The target is the PRC barrel domain of ribosome maturation factor RimM from Leptospira borgpetersenii serovar Hardjo-bovis.

Target sequence: KDEFYVRDLIGLQAIDEFGKSLNWKLTDIQDNPAHPILVFSKSEEEEILIPFLHVFVGELNLEKKTIVLIQPELWN

Starting antibody Fv, with heavy and light chains each numbered sequentially: VH: QVQLQQSGAELVKPGASVKISCKASGVTSTDYYSNWVKQRPGKGLEWIGQIDSESGKTNYNGKFKGKATLTADKSSSTAYMQLSSLSSEDSAVYFCARLDLEDEDEMSEYWGQGTSVTVSS VL: DIQMTQTTSSLSASLGDRVTISCRASQDIRIFLNWYQQKPDGTVKLLIYYAKVLRSGVPSRFSGSGSGTDYSLTISNLEQEDIATYFCQQILSTPLTFGGGTKLEIK

In silico complex, binder last:
């Protein structure tokens, strides 16, 4: 059973599957009636909501502070 | 392979209560939401509420607070909805829908076959 | 509460046609929307989740699109088995409300 502490995930930088930064920063994880929702800051006034599913979310690297997003254009 | 079997049709008098069961087979997960949905003849679908199998916590549509009571039995993989103080407006088909929270790859949601409830004088 | 509207209650089309079923939300739902198929025998299946992602096992002739308040389900190359009623549902916040449904018939 793999568990992540919420505090360890805040601040992760979103990258695409090729390692290119999307310039989105994980700021919160919220409950939802279906799946946990990753909340990214795109800009000061824009947020991106991504359900925490492997079809959308790839590898996390806590040492490099990165999180891979799959097909990120779905949410922009 | 996953199947939800709901209890059979109910014909009841006004003022009575009924309890509908929804049993899952072909499942290994124990962390799921059970959602309940009402469909009157010729009408659309109404979400009644959901119950978290792990915590037992419920969320109800305000229209059904006091009308519906949701419970779940993890050991038998069975969810229940009790409807109280039945009236003609409660005559409908009721569905359960199970969302597997342990499936991290896709939205694994399955529906039961529906249970017809008829309230007659 | 978020209201979901499917203004077309029934639709008739020919085999092989492309049809589009519309769904509108009373406020921005951020693509938190599912599409369901209810066959004439009453059975219900999830077709599409988060507006655009096909459930495994669903034929590729089904697709979803939209953002904000306006969403669509498109069925290309209609087949006899597509006779059903199609419902949208917002899954952003409780109560998880449904559209009124669109009944599809094949001529």

Every structure and outcome here is a prediction, and none rests on a measurement.

## Mutant 1: light Tyr50

Problem: Characterise the predicted binding outcome of glutamate in place of light Tyr50.

Solution: Impaired binding. In CDR-L2, the tyrosine hydrogen-bonds to target His35 and lies against target Pro51, Phe56 and Trp75. The mutant cannot be placed reliably on the target, so its contacts are unknown, but a charge probably suits this hydrophobic patch poorly. The starting design remains the running best.

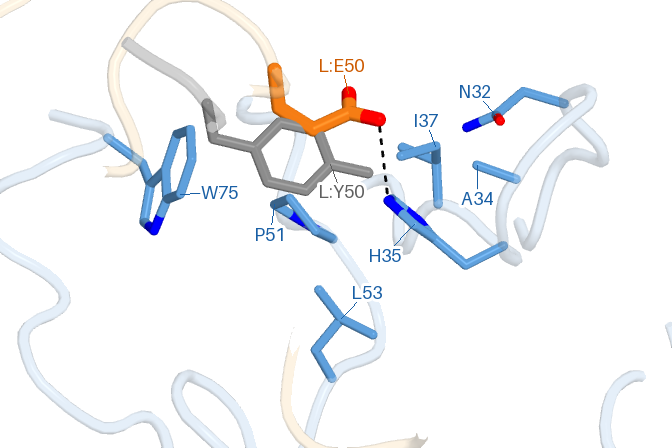
Glutamate (orange) in place of light Tyr50 (gray), with target residues in blue, including His35, Pro51 and Trp75. Dashes in these pictures mark polar contacts in a single prediction; some don't hold up in repeat predictions, and the text doesn't count them.

## Mutant 2: heavy Glu104

Problem: Is predicted binding gained or reduced with tyrosine in place of heavy Glu104?

Solution: Gained. Both residues, in CDR-H3, rest against target His54 and share a backbone-to-backbone hydrogen bond with it. Glutamate's additional hydrogen bond to that histidine disappears, while light Tyr50 picks up target Leu53. Nonpolar surface may be worth more here than the extra bond. This mutant becomes the running best.

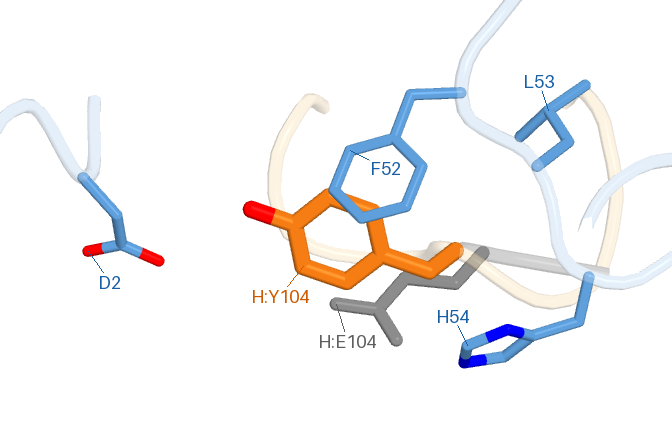
Tyrosine in place of heavy Glu104, with target Phe52, Leu53 and His54.

## Mutant 3: light Tyr50

Problem: Evaluate glutamate in place of light Tyr50 in this new background: better binder, worse binder, or equivalent?

Solution: A far worse binder, by prediction. The tyrosine bonds to target His35 and meets target Pro51, Leu53, Phe56 and Trp75. Glutamate again leaves the complex without a dependable structure, plausibly because a carboxylate is costly to bury there.

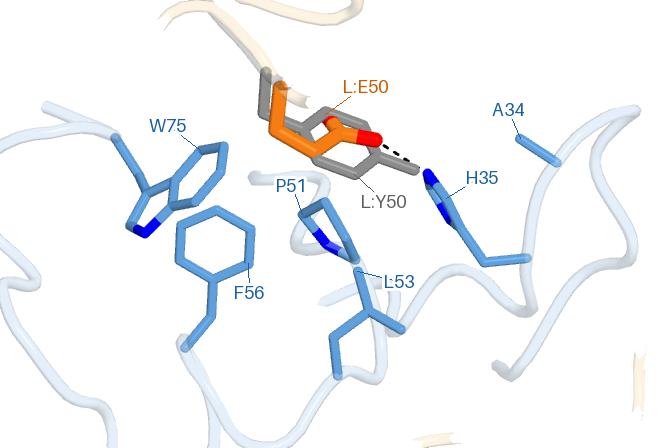
Glutamate in place of light Tyr50, with target His35, Pro51, Leu53 and Phe56.

## Mutant 4: light Leu96

Problem: Characterise the computed effect of valine in place of light Leu96.

Solution: Improved binding. Either side chain contacts target Pro33 from CDR-L3. The backbone of light Ile91 gains a hydrogen bond to target Asn32, while heavy Gln50 loses target Pro33 and light Tyr50 loses target Trp75. The shorter valine may let the loop settle better. It joins the running best.

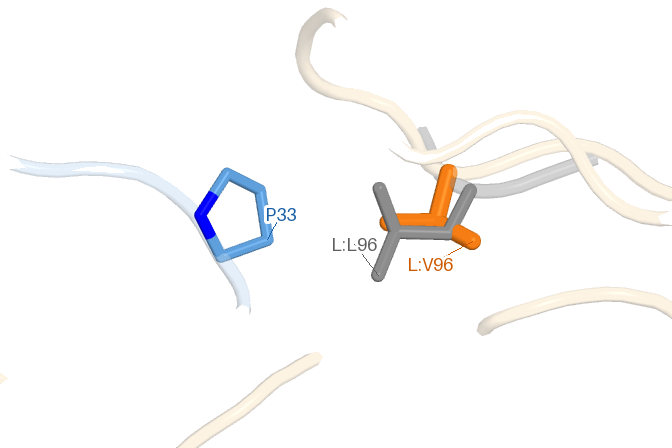
Valine in place of light Leu96, with target Pro33.

## Mutant 5: light Ile91

Problem: Is modelled binding gained or reduced with tyrosine in place of light Ile91?

Solution: Reduced. Tyrosine keeps the backbone bond to target Asn32 and adds target Ala34 and His35. Other contacts appear too, but heavy Met107, light Ile31 and light Tyr49 lose target His35, Trp75 and Leu53, respectively. The large ring seems to make room for itself at its neighbours' expense.

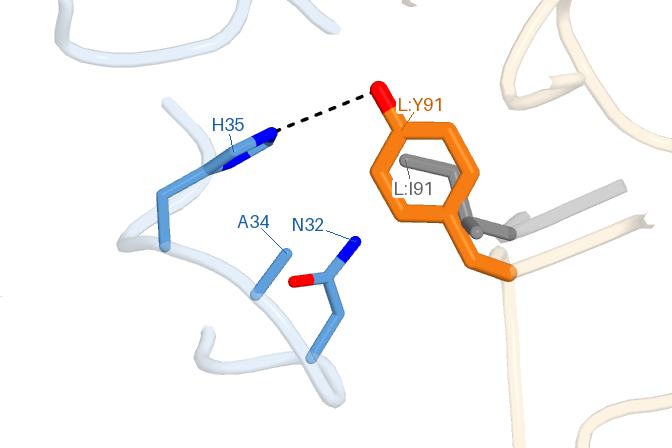
Tyrosine in place of light Ile91, with target Asn32, Ala34 and His35.

## Mutant 6: heavy Glu106

Problem: Evaluate arginine in place of heavy Glu106: is the predicted binder better, worse, or equivalent?

Solution: Worse. Glutamate only grazes target His35 and Leu53, and arginine only grazes target Leu53 and Val55. Reversing the charge may be unfavorable, but such faint contacts do not explain the result.

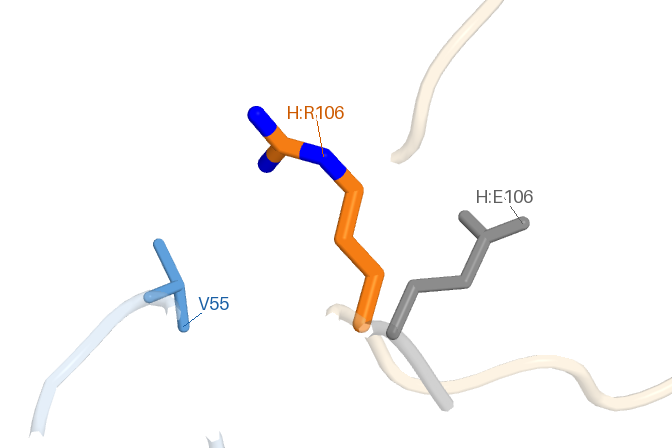
Arginine in place of heavy Glu106, with target Val55.

## Mutant 7: light Tyr50

Problem: Characterise the predicted outcome of phenylalanine in place of light Tyr50.

Solution: Greatly impaired binding. The ring still meets target Pro51, Leu53 and Phe56, but without a hydroxyl it cannot hydrogen-bond to target His35. Heavy Met107 also loses that histidine, and light Arg30 loses its bond to the backbone of target Glu47. The hydroxyl appears important, perhaps for more than a single bond.

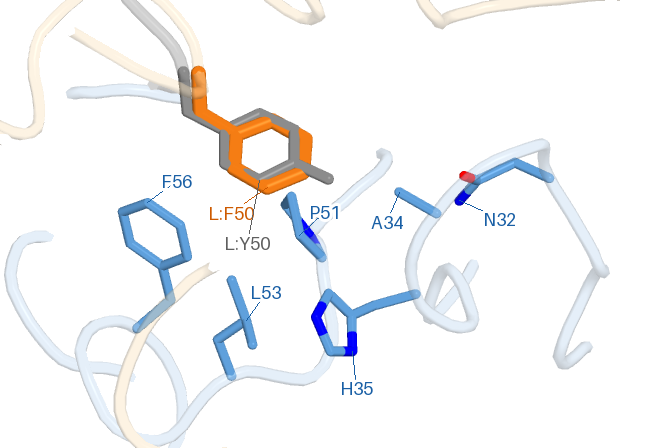
Phenylalanine in place of light Tyr50, with target His35, Pro51, Leu53 and Phe56.

## Mutant 8: heavy Tyr104

Problem: Is computed binding gained or reduced with serine in place of heavy Tyr104?

Solution: Reduced. Serine keeps the backbone bond to target His54 and adds another hydrogen bond to it, but gives up the ring's packing against target Phe52 and His54. Light Tyr49 also loses target Leu53. A polar bond again seems a poor substitute for nonpolar contact.

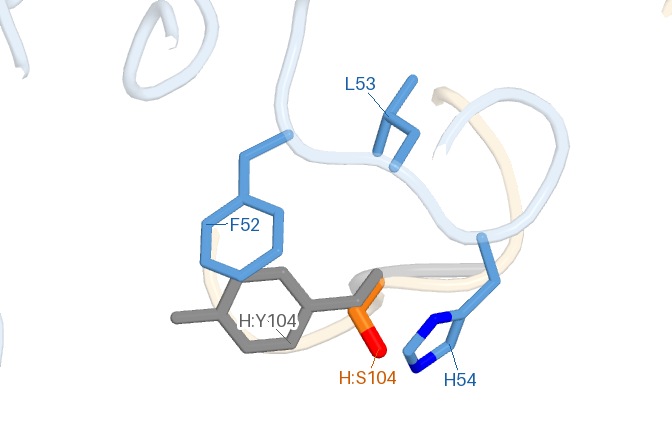
Serine in place of heavy Tyr104, with target Phe52, Leu53 and His54.

## Mutant 9: heavy Tyr33 and Leu99

Problem: Evaluate alanine in place of heavy Tyr33 together with aspartate in place of heavy Leu99: better, worse, or equivalent?

Solution: A worse binder is predicted. Tyrosine covers target Pro33 and Ala34, whereas alanine makes no lasting contact. Leucine sits against target Ala34, which aspartate scarcely reaches. Heavy Met107 loses target His35 as well. Uncovering this loop is the likely cost, though neither mutation can be blamed alone.

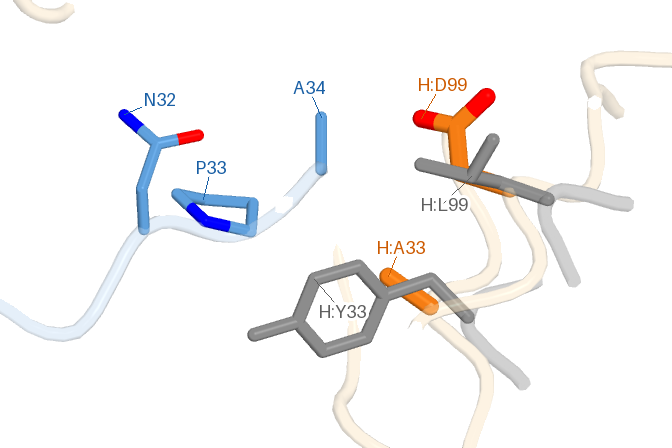
Alanine in place of heavy Tyr33 and aspartate in place of heavy Leu99, with target Asn32, Pro33 and Ala34.

## Mutant 10: light Tyr49

Problem: Characterise the modelled outcome of isoleucine in place of light Tyr49.

Solution: Severely impaired binding. This framework tyrosine leans on target Leu53, while isoleucine finds no stable partner on the target. Light Tyr50 also loses target Leu53, although it regains target Trp75. The ring's reach probably both covers the leucine and positions the adjacent tyrosine.

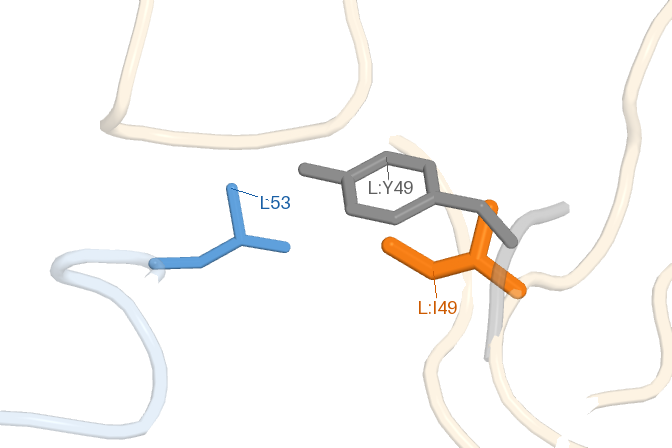
Isoleucine in place of light Tyr49, with target Leu53.

## Mutant 11: heavy Glu106

Problem: Is predicted binding gained or reduced with asparagine in place of heavy Glu106?

Solution: Reduced. Glutamate brushes target His35 and Leu53, asparagine brushes only the latter, and light Tyr50 gains target Trp75. The contacts offer little explanation. Since neutral and positive replacements both fall short, the negative charge may matter.

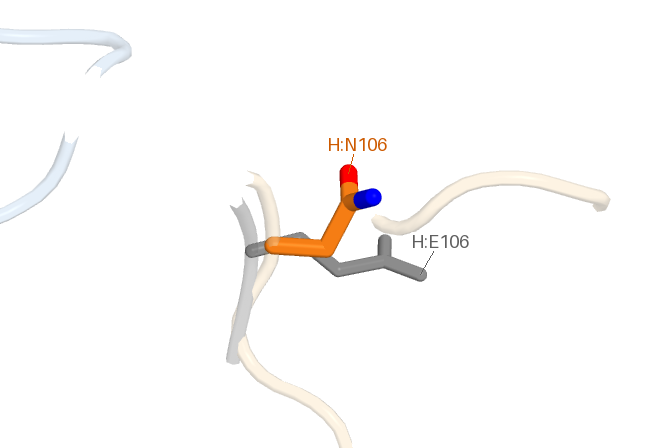
Asparagine in place of heavy Glu106, with no target residue near enough to show.

## Mutant 12: heavy Tyr104

Problem: Evaluate leucine in place of heavy Tyr104: better binder, worse binder, or equivalent?

Solution: A better binder, as modelled. Leucine keeps the backbone bond and packing with target His54, and trades target Phe52 for Leu53. Heavy Gln50 gains target Pro33, and heavy Leu99 gains target His35. Light Tyr50 regains target Trp75 but loses its bond to target His35. A compact hydrophobic side chain may allow a closer overall fit. This is the new running best.

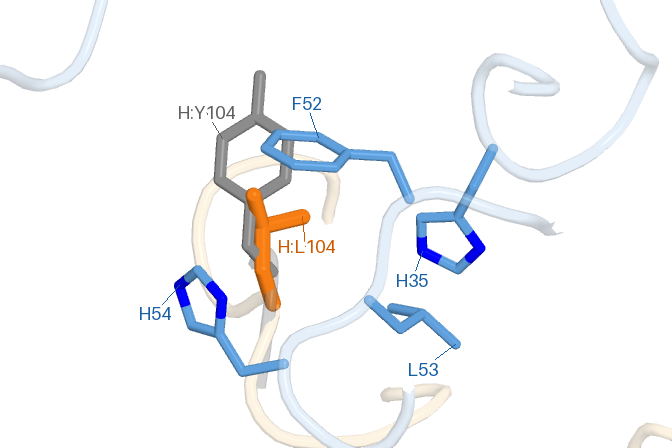
Leucine in place of heavy Tyr104, with target His35, Phe52, Leu53 and His54.

## Mutant 13: light Tyr50

Problem: Characterise the predicted outcome of phenylalanine in place of light Tyr50, now that heavy Leu104 is present.

Solution: Greatly impaired binding. The ring keeps target Pro51, Leu53 and Phe56 but loses Trp75. Contacts around target Ala34 reshuffle, and heavy Leu99 and Met107 both lose target His35. The running best shows no hydrogen bond from this tyrosine to the target, so the hydroxyl may instead help seat the ring and its neighbours.

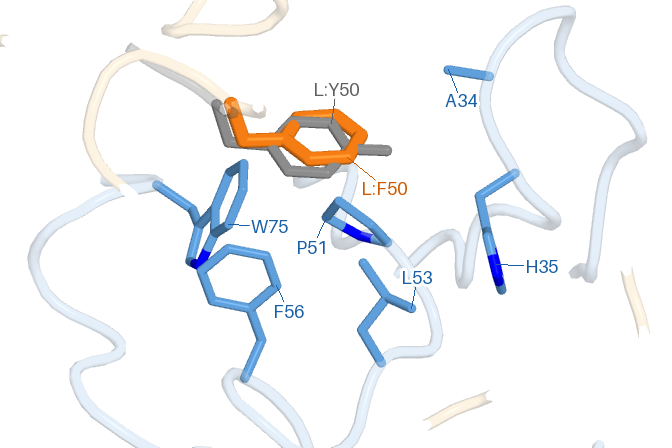
Phenylalanine in place of light Tyr50, with target His35, Pro51, Phe56 and Trp75.

## Mutant 14: light Tyr50

Problem: Is computed binding gained or reduced with tryptophan in place of light Tyr50?

Solution: Sharply reduced. Tryptophan likewise retains target Pro51, Leu53 and Phe56 and misses Trp75. Heavy Gln50 loses target Pro33, and light Leu92 loses its backbone bond to target Asn32. The bulkier ring may shift the binder, which suggests that being aromatic is not enough.

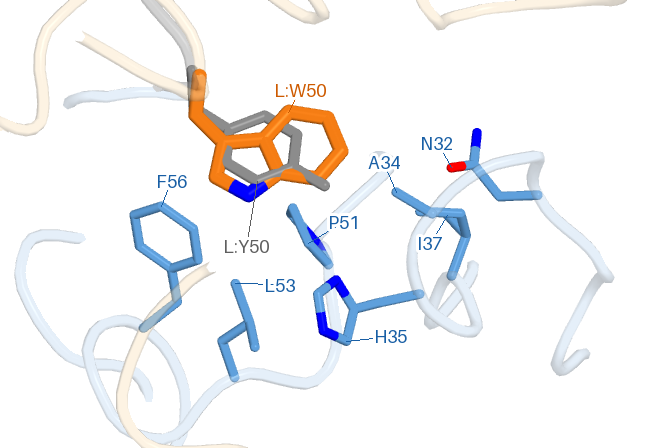
Tryptophan in place of light Tyr50, with target Asn32, Pro51, Leu53 and Phe56.

## Mutant 15: heavy Leu104

Problem: Evaluate methionine in place of heavy Leu104: is the predicted binder better, worse, or equivalent?

Solution: Worse. Methionine preserves the packing and backbone bond with target His54, but contacts target Phe52 instead of Leu53. Both side chains are hydrophobic, so leucine's advantage may lie in its branched shape and lower flexibility.

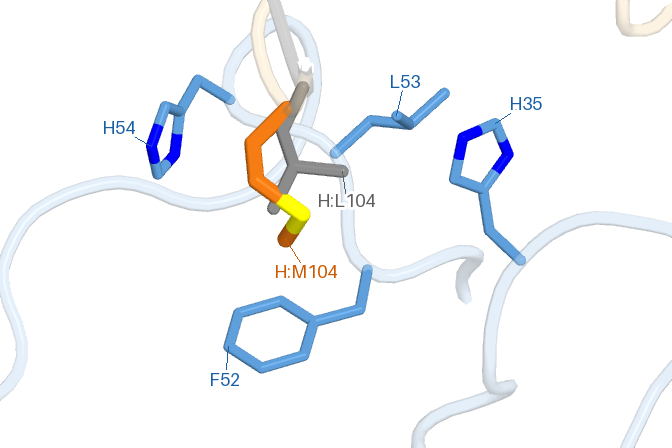
Methionine in place of heavy Leu104, with target Phe52, Leu53 and His54.

## Mutant 16: light Phe32

Problem: Characterise the modelled effect of isoleucine in place of light Phe32.

Solution: Impaired binding. From CDR-L1, phenylalanine spans target Ile37, Leu49, Pro51 and Trp75, of which isoleucine reaches only Leu49. Light Tyr50 recovers its bond to target His35 but loses target Trp75. This wide nonpolar patch seems to need the breadth of a ring.

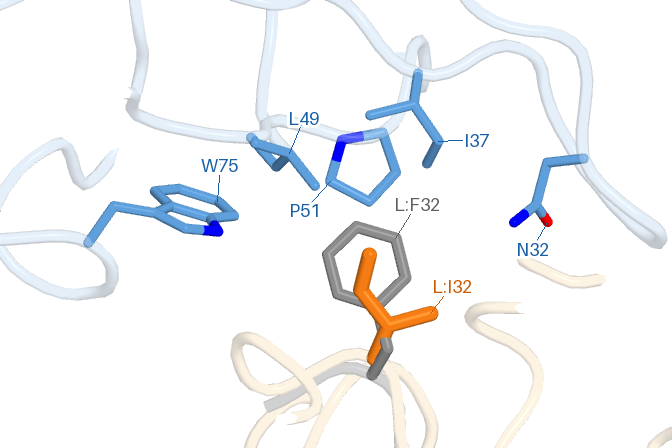
Isoleucine in place of light Phe32, with target Ile37, Leu49, Pro51 and Trp75.

## Mutant 17: heavy Asp105

Problem: Is predicted binding gained or reduced with isoleucine in place of heavy Asp105?

Solution: Greatly reduced. Both residues merely skim target His54 and Val55, so local contacts do not account for it. Farther away, heavy Gln50 loses target Pro33 and light Leu92 loses its bond to target Asn32, while light Tyr50 bonds to target His35. A bulky, branched residue might alter the shape of CDR-H3.

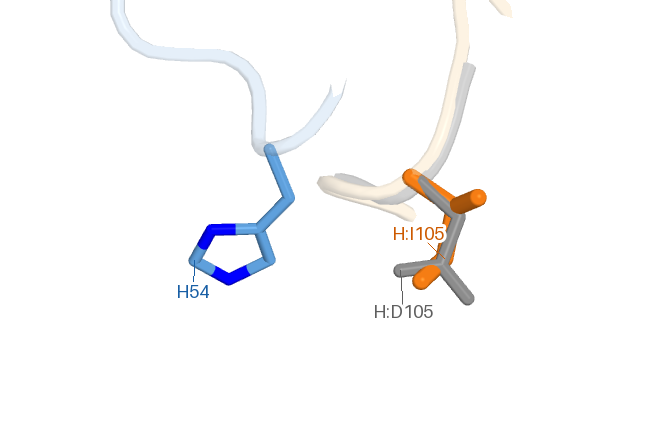
Isoleucine in place of heavy Asp105, with target His54.

## Mutant 18: heavy Asp105 and light Val53

Problem: Evaluate serine in place of heavy Asp105 together with isoleucine in place of light Val53: better, worse, or equivalent?

Solution: A better binder is predicted. Serine, like aspartate, lies at the fringe of target His54 and Val55. Isoleucine, like valine, rests on target Phe56. A small polar residue may suit the loop, and an extra carbon may cover the ring better, but the contacts are unchanged and the two effects cannot be separated. Both mutations enter the running best.

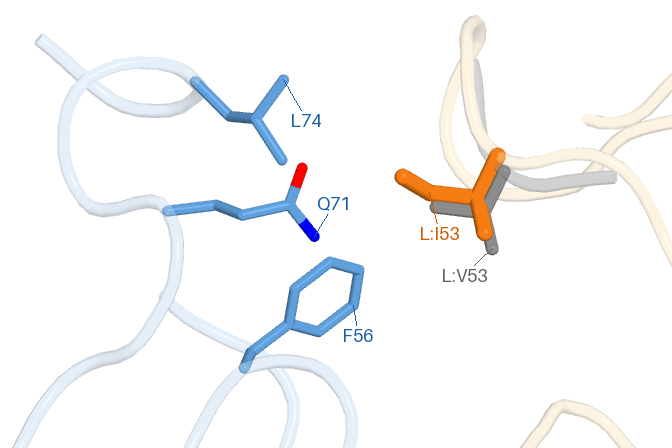
Isoleucine in place of light Val53, with target Phe56, Gln71 and Leu74.

## The overall best

Mutant 18 is the overall best, predicted to bind far better than the starting design. It carries heavy Leu104 and Ser105 with light Ile53 and Val96.

Final sequence: VH: QVQLQQSGAELVKPGASVKISCKASGVTSTDYYSNWVKQRPGKGLEWIGQIDSESGKTNYNGKFKGKATLTADKSSSTAYMQLSSLSSEDSAVYFCARLDLEDLSEMSEYWGQGTSVTVSS VL: DIQMTQTTSSLSASLGDRVTISCRASQDIRIFLNWYQQKPDGTVKLLIYYAKILRSGVPSRFSGSGSGTDYSLTISNLEQEDIATYFCQQILSTPVTFGGGTKLEIK

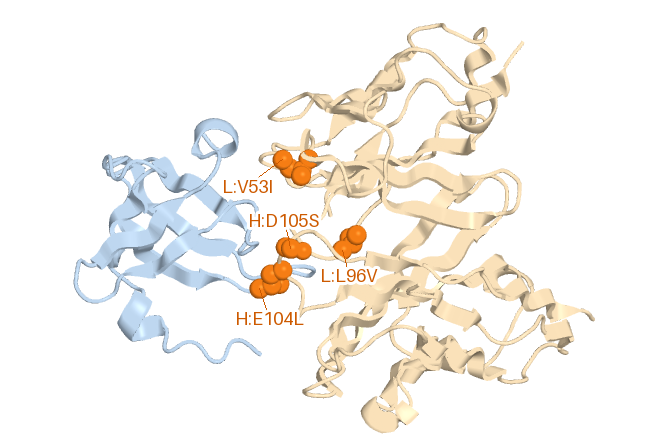
The final complex, with the target pale blue, the binder pale orange and the side chains that differ from the start as orange spheres.

## What this target wants

The predictions favor aromatic light-chain residues over the hydrophobic surface formed by target Ile37, Leu49, Pro51, Leu53, Phe56 and Trp75. Light position 50 calls for tyrosine, with glutamate, phenylalanine and tryptophan all doing poorly. Light Tyr49 and Phe32 are both preferred to isoleucine.

Around target Asn32 to His35, they favor keeping the cover from heavy Tyr33 and Leu99, tested only as a pair, and the backbone bonds from light Ile91 and Leu92. Extra bulk is best avoided here: valine beats leucine at light 96, and isoleucine beats tyrosine at light 91.

Beside target His54, heavy 104 keeps its backbone bond in every variant and does best with leucine, while glutamate and serine lag despite their extra hydrogen bond. At the rim, the predictions favor retaining heavy Glu106, avoiding isoleucine at heavy 105, and pairing heavy Ser105 with light Ile53.